# A nanobody against an Actinomadura anti-anti-sigma factor

The nanobody covers a largely helical patch of its target, an anti-anti-sigma regulatory factor from Actinomadura. The patch takes in one helix, the loop after it and a neighboring short helical segment. All structures and binding effects described here come from computation, and none has been measured.

Target sequence: MRTPFTTPSGISVKFSPRQTVLRLPAVFGLANYDDLRDCSRRLLDDGTPAMVLDLTGCEYCDPSTMEAILRLHIHVSEVDTPLSLRLPASGTVPRVCATTGVSRVVPVEETGADGPPTHLHGRFRR

Starting nanobody: QVQLVESGGGLVQTGDSLRLSCAASGRTDSINLMGWFRQAPGKERELVAAILKVFSFKYYADFAKGRFTISRDNAKNMLYLRMSSLKPEDTAVYYCAAKENVKGVGVFKNIDYWGQGTQVTVSS

The predicted pose of the binder on its target:
Amino acid sequence: MRTPFTTPSGISVKFSPRQTVLRLPAVFGLANYDDLRDCSRRLLDDGTPAMVLDLTGCEYCDPSTMEAILRLHIHVSEVDTPLSLRLPASGTVPRVCATTGVSRVVPVEETGADGPPTHLHGRFRR
Amino acid sequence: QVQLVESGGGLVQTGDSLRLSCAASGRTDSINLMGWFRQAPGKERELVAAILKVFSFKYYADFAKGRFTISRDNAKNMLYLRMSSLKPEDTAVYYCAAKENVKGVGVFKNIDYWGQGTQVTVSS
Repeated sequence: MRTPFTTPSGISVKFSPRQTVLRLPAVFGLANYDDLRDCSRRLLDDGTPAMVLDLTGCEYCDPSTMEAILRLHIHVSEVDTPLSLRLPASGTVPRVCATTGVSRVVPVEETGADGPPTHLHGRFRR
Repeated sequence: QVQLVESGGGLVQTGDSLRLSCAASGRTDSINLMGWFRQAPGKERELVAAILKVFSFKYYADFAKGRFTISRDNAKNMLYLRMSSLKPEDTAVYYCAAKENVKGVGVFKNIDYWGQGTQVTVSS
């Protein structure tokens, strides 16, 4: 569990005492979907306290990506494990999450958890 | 306030099909999840299928996949569950459910509104 690894389809898994982070590859497609499902189920069986789906390296996402995120969220929710999304600051991925409504279901990490505090949160409109 | 009224239950034989309906009324615009749950005698209430408003995403319990179909008619404020290839194990009271806030853990927990339930009995 504690040793980081990469799945056959390129999903990078890293562990910490507080959470397990699954980083998606630049292109998310059908092969990644099954791999994400299988990997996440095994990680949940091993008892992770929280899960983060990291899309900061994802360059392409489509409606099937959003469906996979929702399906993952439902599965982790059934075992009372929190799931959150780590999104790029700008671009297509956060826009699609907002327009599809995925961010109203799956919590999104606030920007800069390990960086300097940002005062921009209250100054921007969605 | 939202009211949910189920209909379509009854006694059927193994292998039959049945369609459950749920009429929703009231302030339905705030509902982000609608679904069907069931409770067999001596068992806990369990999810059968749900539709989230977001992406019109449909979710099925494992026992329902391939046999049950959930659908929604937004114009009529109706939720449906078509059940096919029914088995005696499907015998239960079926409840329509609706939930406003689906963000975070517990998507299928803390349901805000329940119908009164409709009995489905599948004889061998």

Numbering is sequential along each chain and follows no antibody scheme. At the start, the binder's CDR2 lies against target residues including L70, I74 and V105, while CDR3 runs from target H73 and S77 to D80 and P107. Each mutant carries one binder mutation and is compared with the reference, the best design up to that point.

## 1. V102D

V102D in CDR3 makes the modelled interaction weaker. The valine packs against target V105, whereas the aspartate only grazes that residue and target R104. Binder V54 and K103 also lose target V105, although CDR2 picks up target M66 and T100. A charge probably suits this nonpolar spot poorly, and no salt bridge compensates.

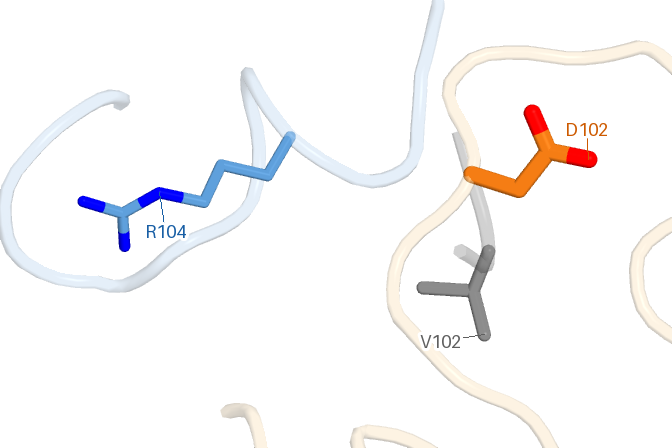
V102D near target R104, with the old binder laid onto the new pose, the old side chain gray, the new one orange and target residues blue. These views use one predicted model apiece and draw its polar contacts as dashes; a bond that most other predictions lack is treated as absent in the text.

## 2. V54K

With V54K, predicted affinity falls sharply. This CDR2 valine sits among target L70, G101, V102 and V105, and the lysine mutant cannot be placed reliably on the target. A long, charged side chain is likely hard to fit into so hydrophobic a site.

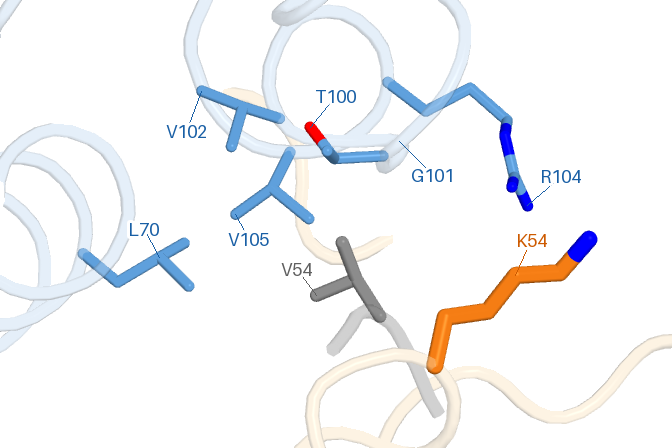
V54K with target L70, G101, V102 and V105.

## 3. K103R

K103R gives a predicted gain and becomes the reference. The CDR3 lysine rests on target R104, V105 and P107. Arginine keeps the P107 contact and hydrogen-bonds to the R104 backbone, plausibly because its guanidinium group reaches farther and offers more donors.

Other contacts shift too. Binder G104 gives up its hydrogen bonds to target H73 and V105, the backbone of binder V102 bonds to H73 instead, and binder F55 gains target M66 and L70.

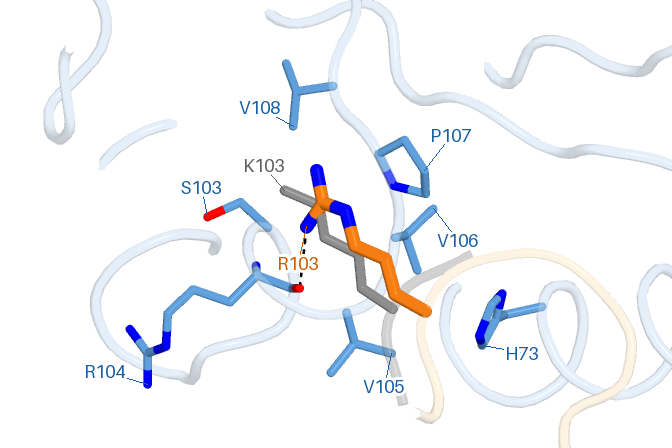
K103R with target S103, R104, V105 and P107.

## 4. K58D

The charge reversal K58D is computed to be unfavorable, so the K103R design stays. Both side chains at this CDR2 position merely brush target R71, and binder R103 even adds a hydrogen bond to the target S103 backbone. The contacts do not explain the loss.

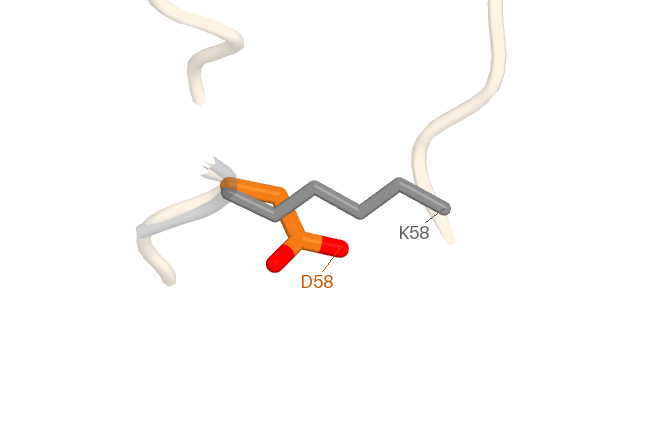
K58D, with no target residue close enough to be drawn.

## 5. R103M

Predicted affinity falls with R103M. Methionine lies against target R104, V105 and P107 but cannot donate the arginine's hydrogen bond. Binder F55 also loses target L70, and binder G106 loses its backbone bond to target S77. Since lysine makes similar contacts and also trails arginine, the guanidinium group seems to supply something packing alone does not.

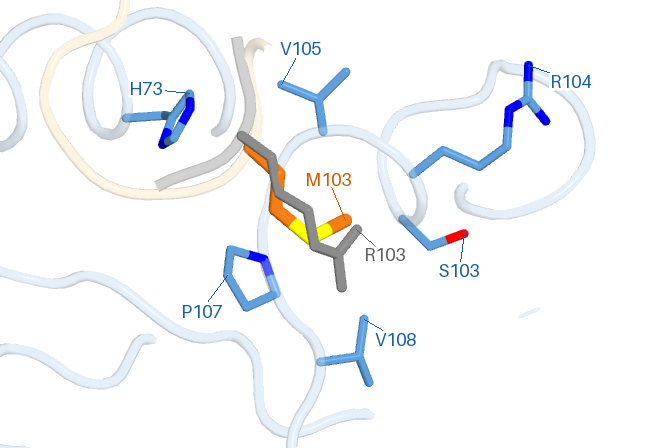
R103M with target R104, V105 and P107.

## 6. V54I

V54I brings a predicted loss. Isoleucine touches the same target residues as valine: L70, G101, V102 and V105. Next door, binder F55 trades target P63 for target V102. The extra carbon may crowd a snug site, which would also fit the result with the longer lysine.

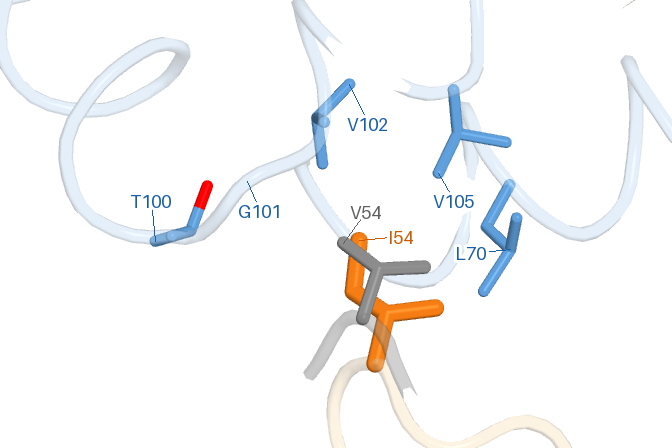
V54I with target L70, G101, V102 and V105.

## 7. K109H

K109H leaves the modelled interaction about the same and is not carried forward. The CDR3 lysine forms a salt bridge with target D80, while histidine makes no lasting contact. The bridge apparently contributes little, as is common for ion pairs exposed to water.

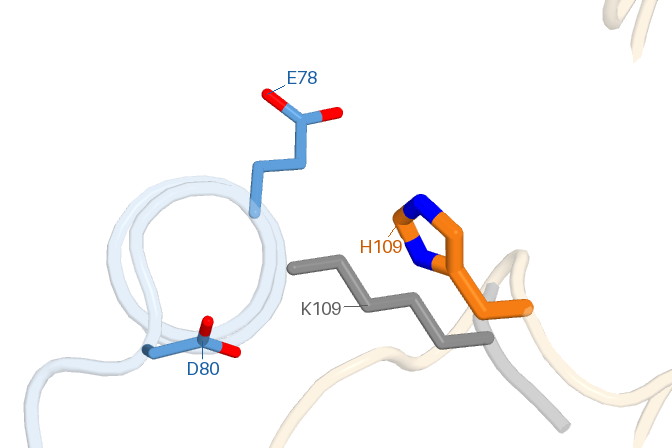
K109H with target E78 and D80.

## 8. V107H

A large predicted loss follows V107H. This CDR3 valine packs against target H73 and S77, and its backbone hydrogen-bonds to S77. The histidine mutant has no dependable pose to inspect, but a bulkier, polar ring may disturb the close approach of the loop to the helix.

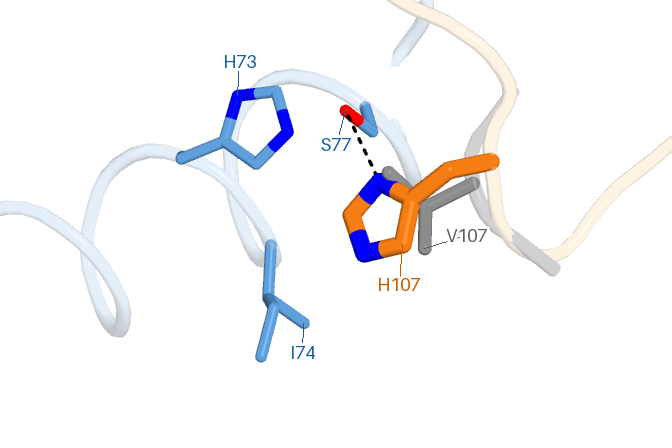
V107H with target H73, I74 and S77.

## 9. F108V

F108V has little effect on predicted affinity, and the reference keeps its phenylalanine. Both CDR3 side chains contact target I74 and E78, suggesting that the ring is dispensable.

The changes elsewhere are mixed. Binder Y59 gains target R71 and binder D62 forms a salt bridge with target R41, but binder K65 approaches the like-charged target R37. Binder F57 loses target I74, and binder G106 loses its backbone bond to target S77.

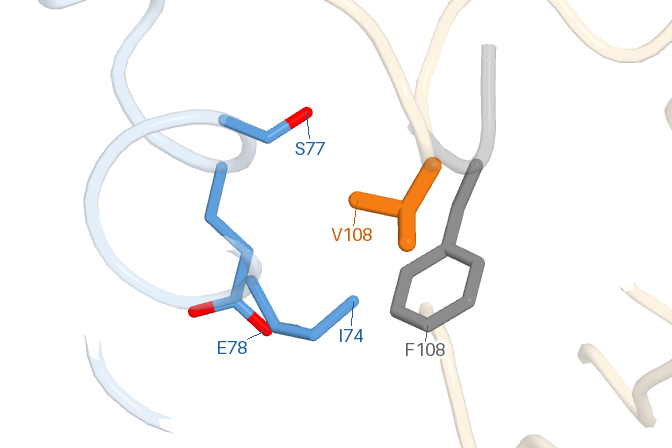
F108V with target I74, S77 and E78.

## 10. L52N

The modelled interaction gets much weaker with L52N. In the reference this CDR2 leucine makes only a glancing contact with target I74, yet the asparagine mutant yields no reliable pose. So light a contact cannot account for the result. The leucine may instead support the shape of the binding loops.

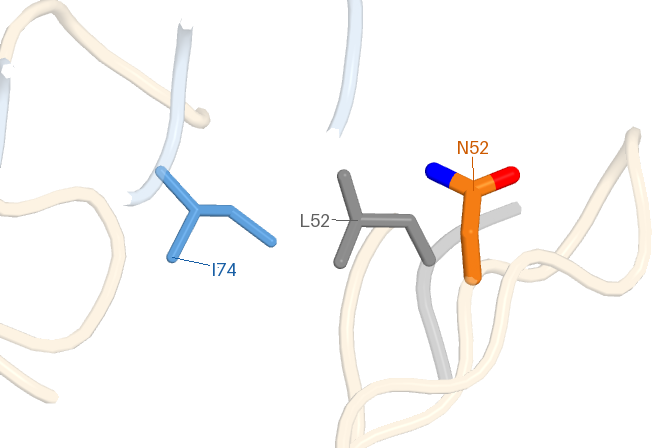
L52N near target I74, with the mutant laid onto the earlier design's pose.

## 11. G104T

G104T is computed to be unfavorable. The CDR3 glycine skims target H73, S77 and V105, and threonine skims only the first two. Neighboring binder R103 gains a bond to the target S103 backbone but loses target P107. Glycine allows backbone angles that other residues resist, and the loop may need that freedom.

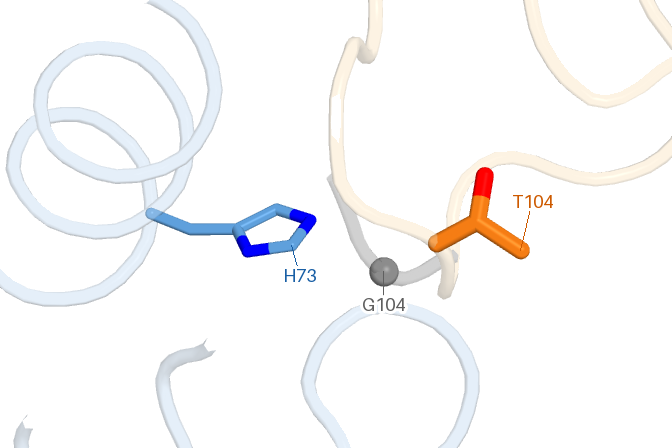
G104T with target H73.

## 12. G104Y

Under G104Y, predicted affinity falls. Tyrosine exchanges the glycine's light contacts for packing against target F124, near the C-terminus, and binder R103 again bonds to the target S103 backbone. That two such different side chains both fare worse suggests that the loop prefers having none here.

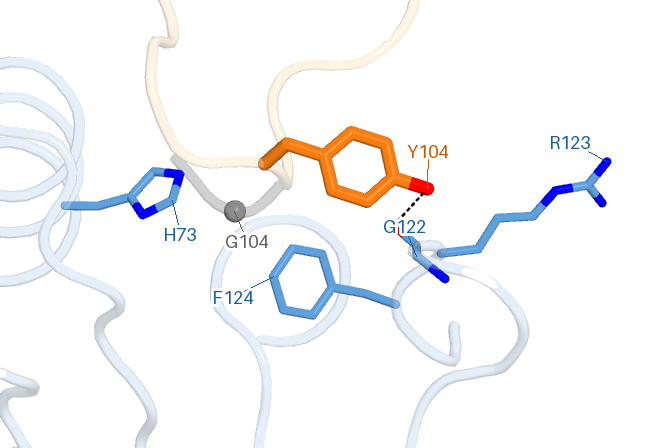
G104Y with target H73, G122, R123 and F124.

## 13. V105Q

V105Q is computed to be roughly neutral and is not kept. The binder's valine in CDR3 packs against target S77 and D80, which glutamine only brushes, while binder V107 gains target I74. These polar surroundings seem to accept either kind of side chain.

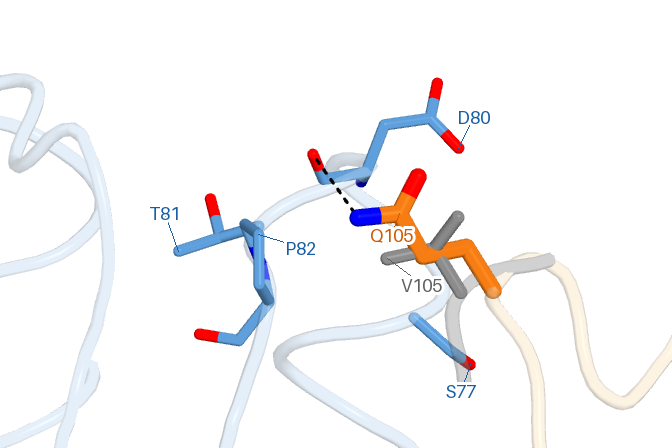
V105Q with target S77, D80, T81 and P82.

## 14. F55L

The modelled interaction gets stronger with F55L, which joins K103R in the new reference. The CDR2 phenylalanine contacts target P63, M66, L70 and T100, and leucine keeps all but P63. A smaller, more flexible hydrophobic side chain may settle better into this patch. Binder R103 also bonds to the target S103 backbone, but that bond appears in several mutants with predicted losses, so it is unlikely to explain the gain alone.

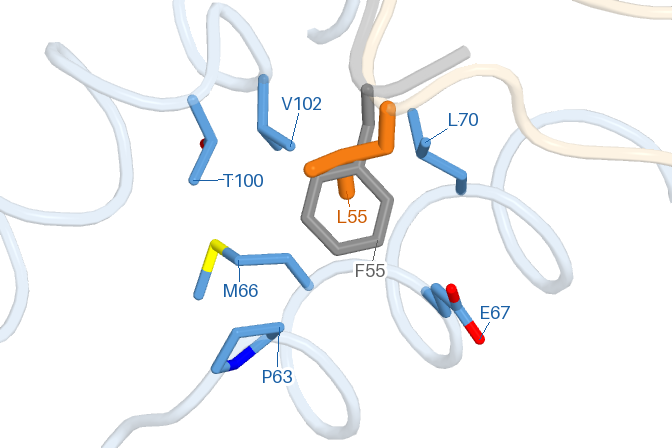
F55L with target P63, M66, L70 and T100.

## 15. V102I

Predicted affinity holds about level with V102I, so the reference is unchanged. Like valine, isoleucine packs against target V105 and hydrogen-bonds through its backbone to target H73. Taken with V102D, this suggests that nonpolar character matters more here than exact size.

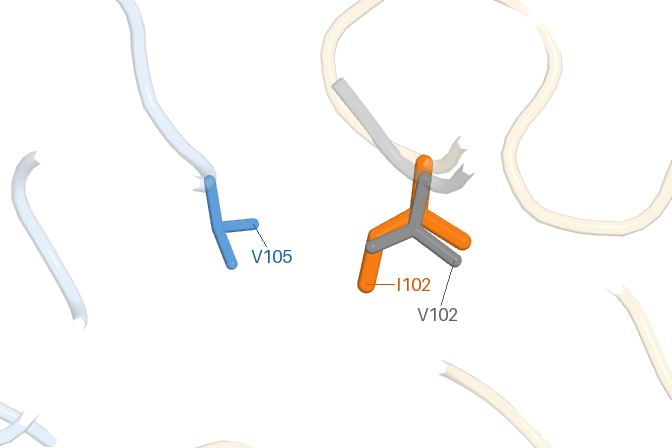
V102I with target V105.

## 16. L55N

L55N is computed to be strongly unfavorable. Leucine packs against target M66, L70 and T100, whereas asparagine only grazes these, P63 and E67. Binder V105 also loses target T81. The two side chains are similar in size, so the likely cause is a polar amide facing a patch that accepts both leucine and phenylalanine.

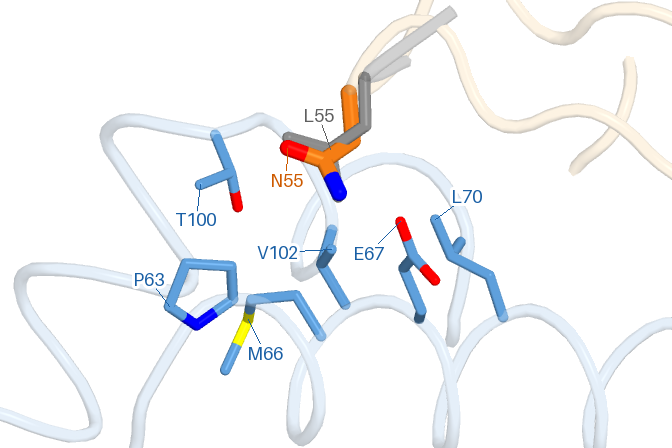
L55N with target P63, M66, E67, L70 and T100.

## 17. V107W

V107W results in a predicted loss and is not kept. Valine contacts target H73 and S77. Tryptophan spreads over target L70, H73, I74 and V105 and hydrogen-bonds to H73, but the backbone bond to S77 disappears.

Binder L52 gains target L70 as binder V54 loses it, and binder Y59 loses target H75. The backbone bond to target H73 moves from binder V102 to G104. As with histidine, a ring here probably disrupts the surrounding fit, outweighing its own new contacts.

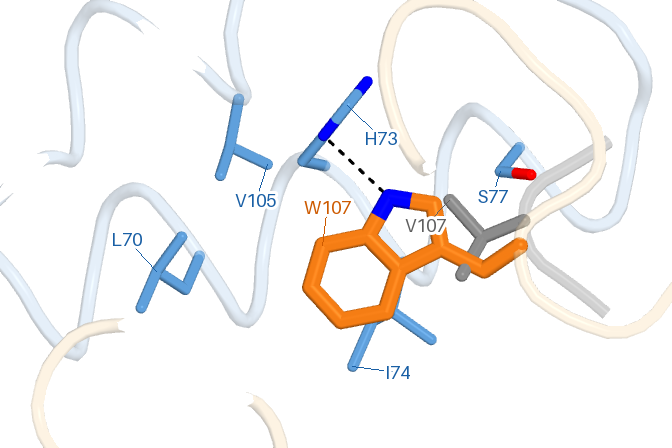
V107W with target L70, H73, I74, S77 and V105.

## The final design

The best design combines K103R and F55L. It shows a large predicted gain over the start, with moderate confidence in the modelled interface.

Final sequence: QVQLVESGGGLVQTGDSLRLSCAASGRTDSINLMGWFRQAPGKERELVAAILKVLSFKYYADFAKGRFTISRDNAKNMLYLRMSSLKPEDTAVYYCAAKENVRGVGVFKNIDYWGQGTQVTVSS

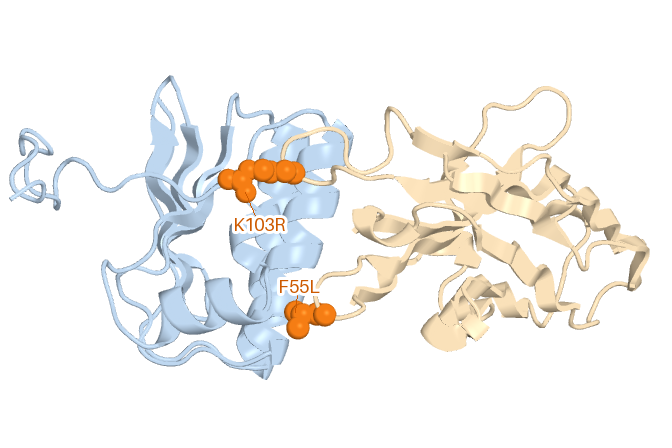
The final complex, with the target pale blue, the binder pale orange and the side chains that differ from the start as orange spheres.

## What the target wants

The predictions favor compact hydrophobic side chains on the surface formed by target M66, L70, T100, V102 and V105: valine at binder position 54, leucine at 55, and valine or isoleucine at 102. Binder F57 and Y59 add contacts along the helix from target E67 to H75, though neither was mutated.

In CDR3, the models prefer arginine at 103 to reach the backbone of target S103 and R104, glycine at 104, and valine at 107 beside target H73 and S77. Binder positions 105, 108 and 109 each tolerate the one substitution tried.

The predictions argue against charged or polar side chains at binder positions 54, 55 and 102, and against extra bulk at 54, 104 and 107. They also favor keeping binder L52 and K58, even though both make little contact with the target.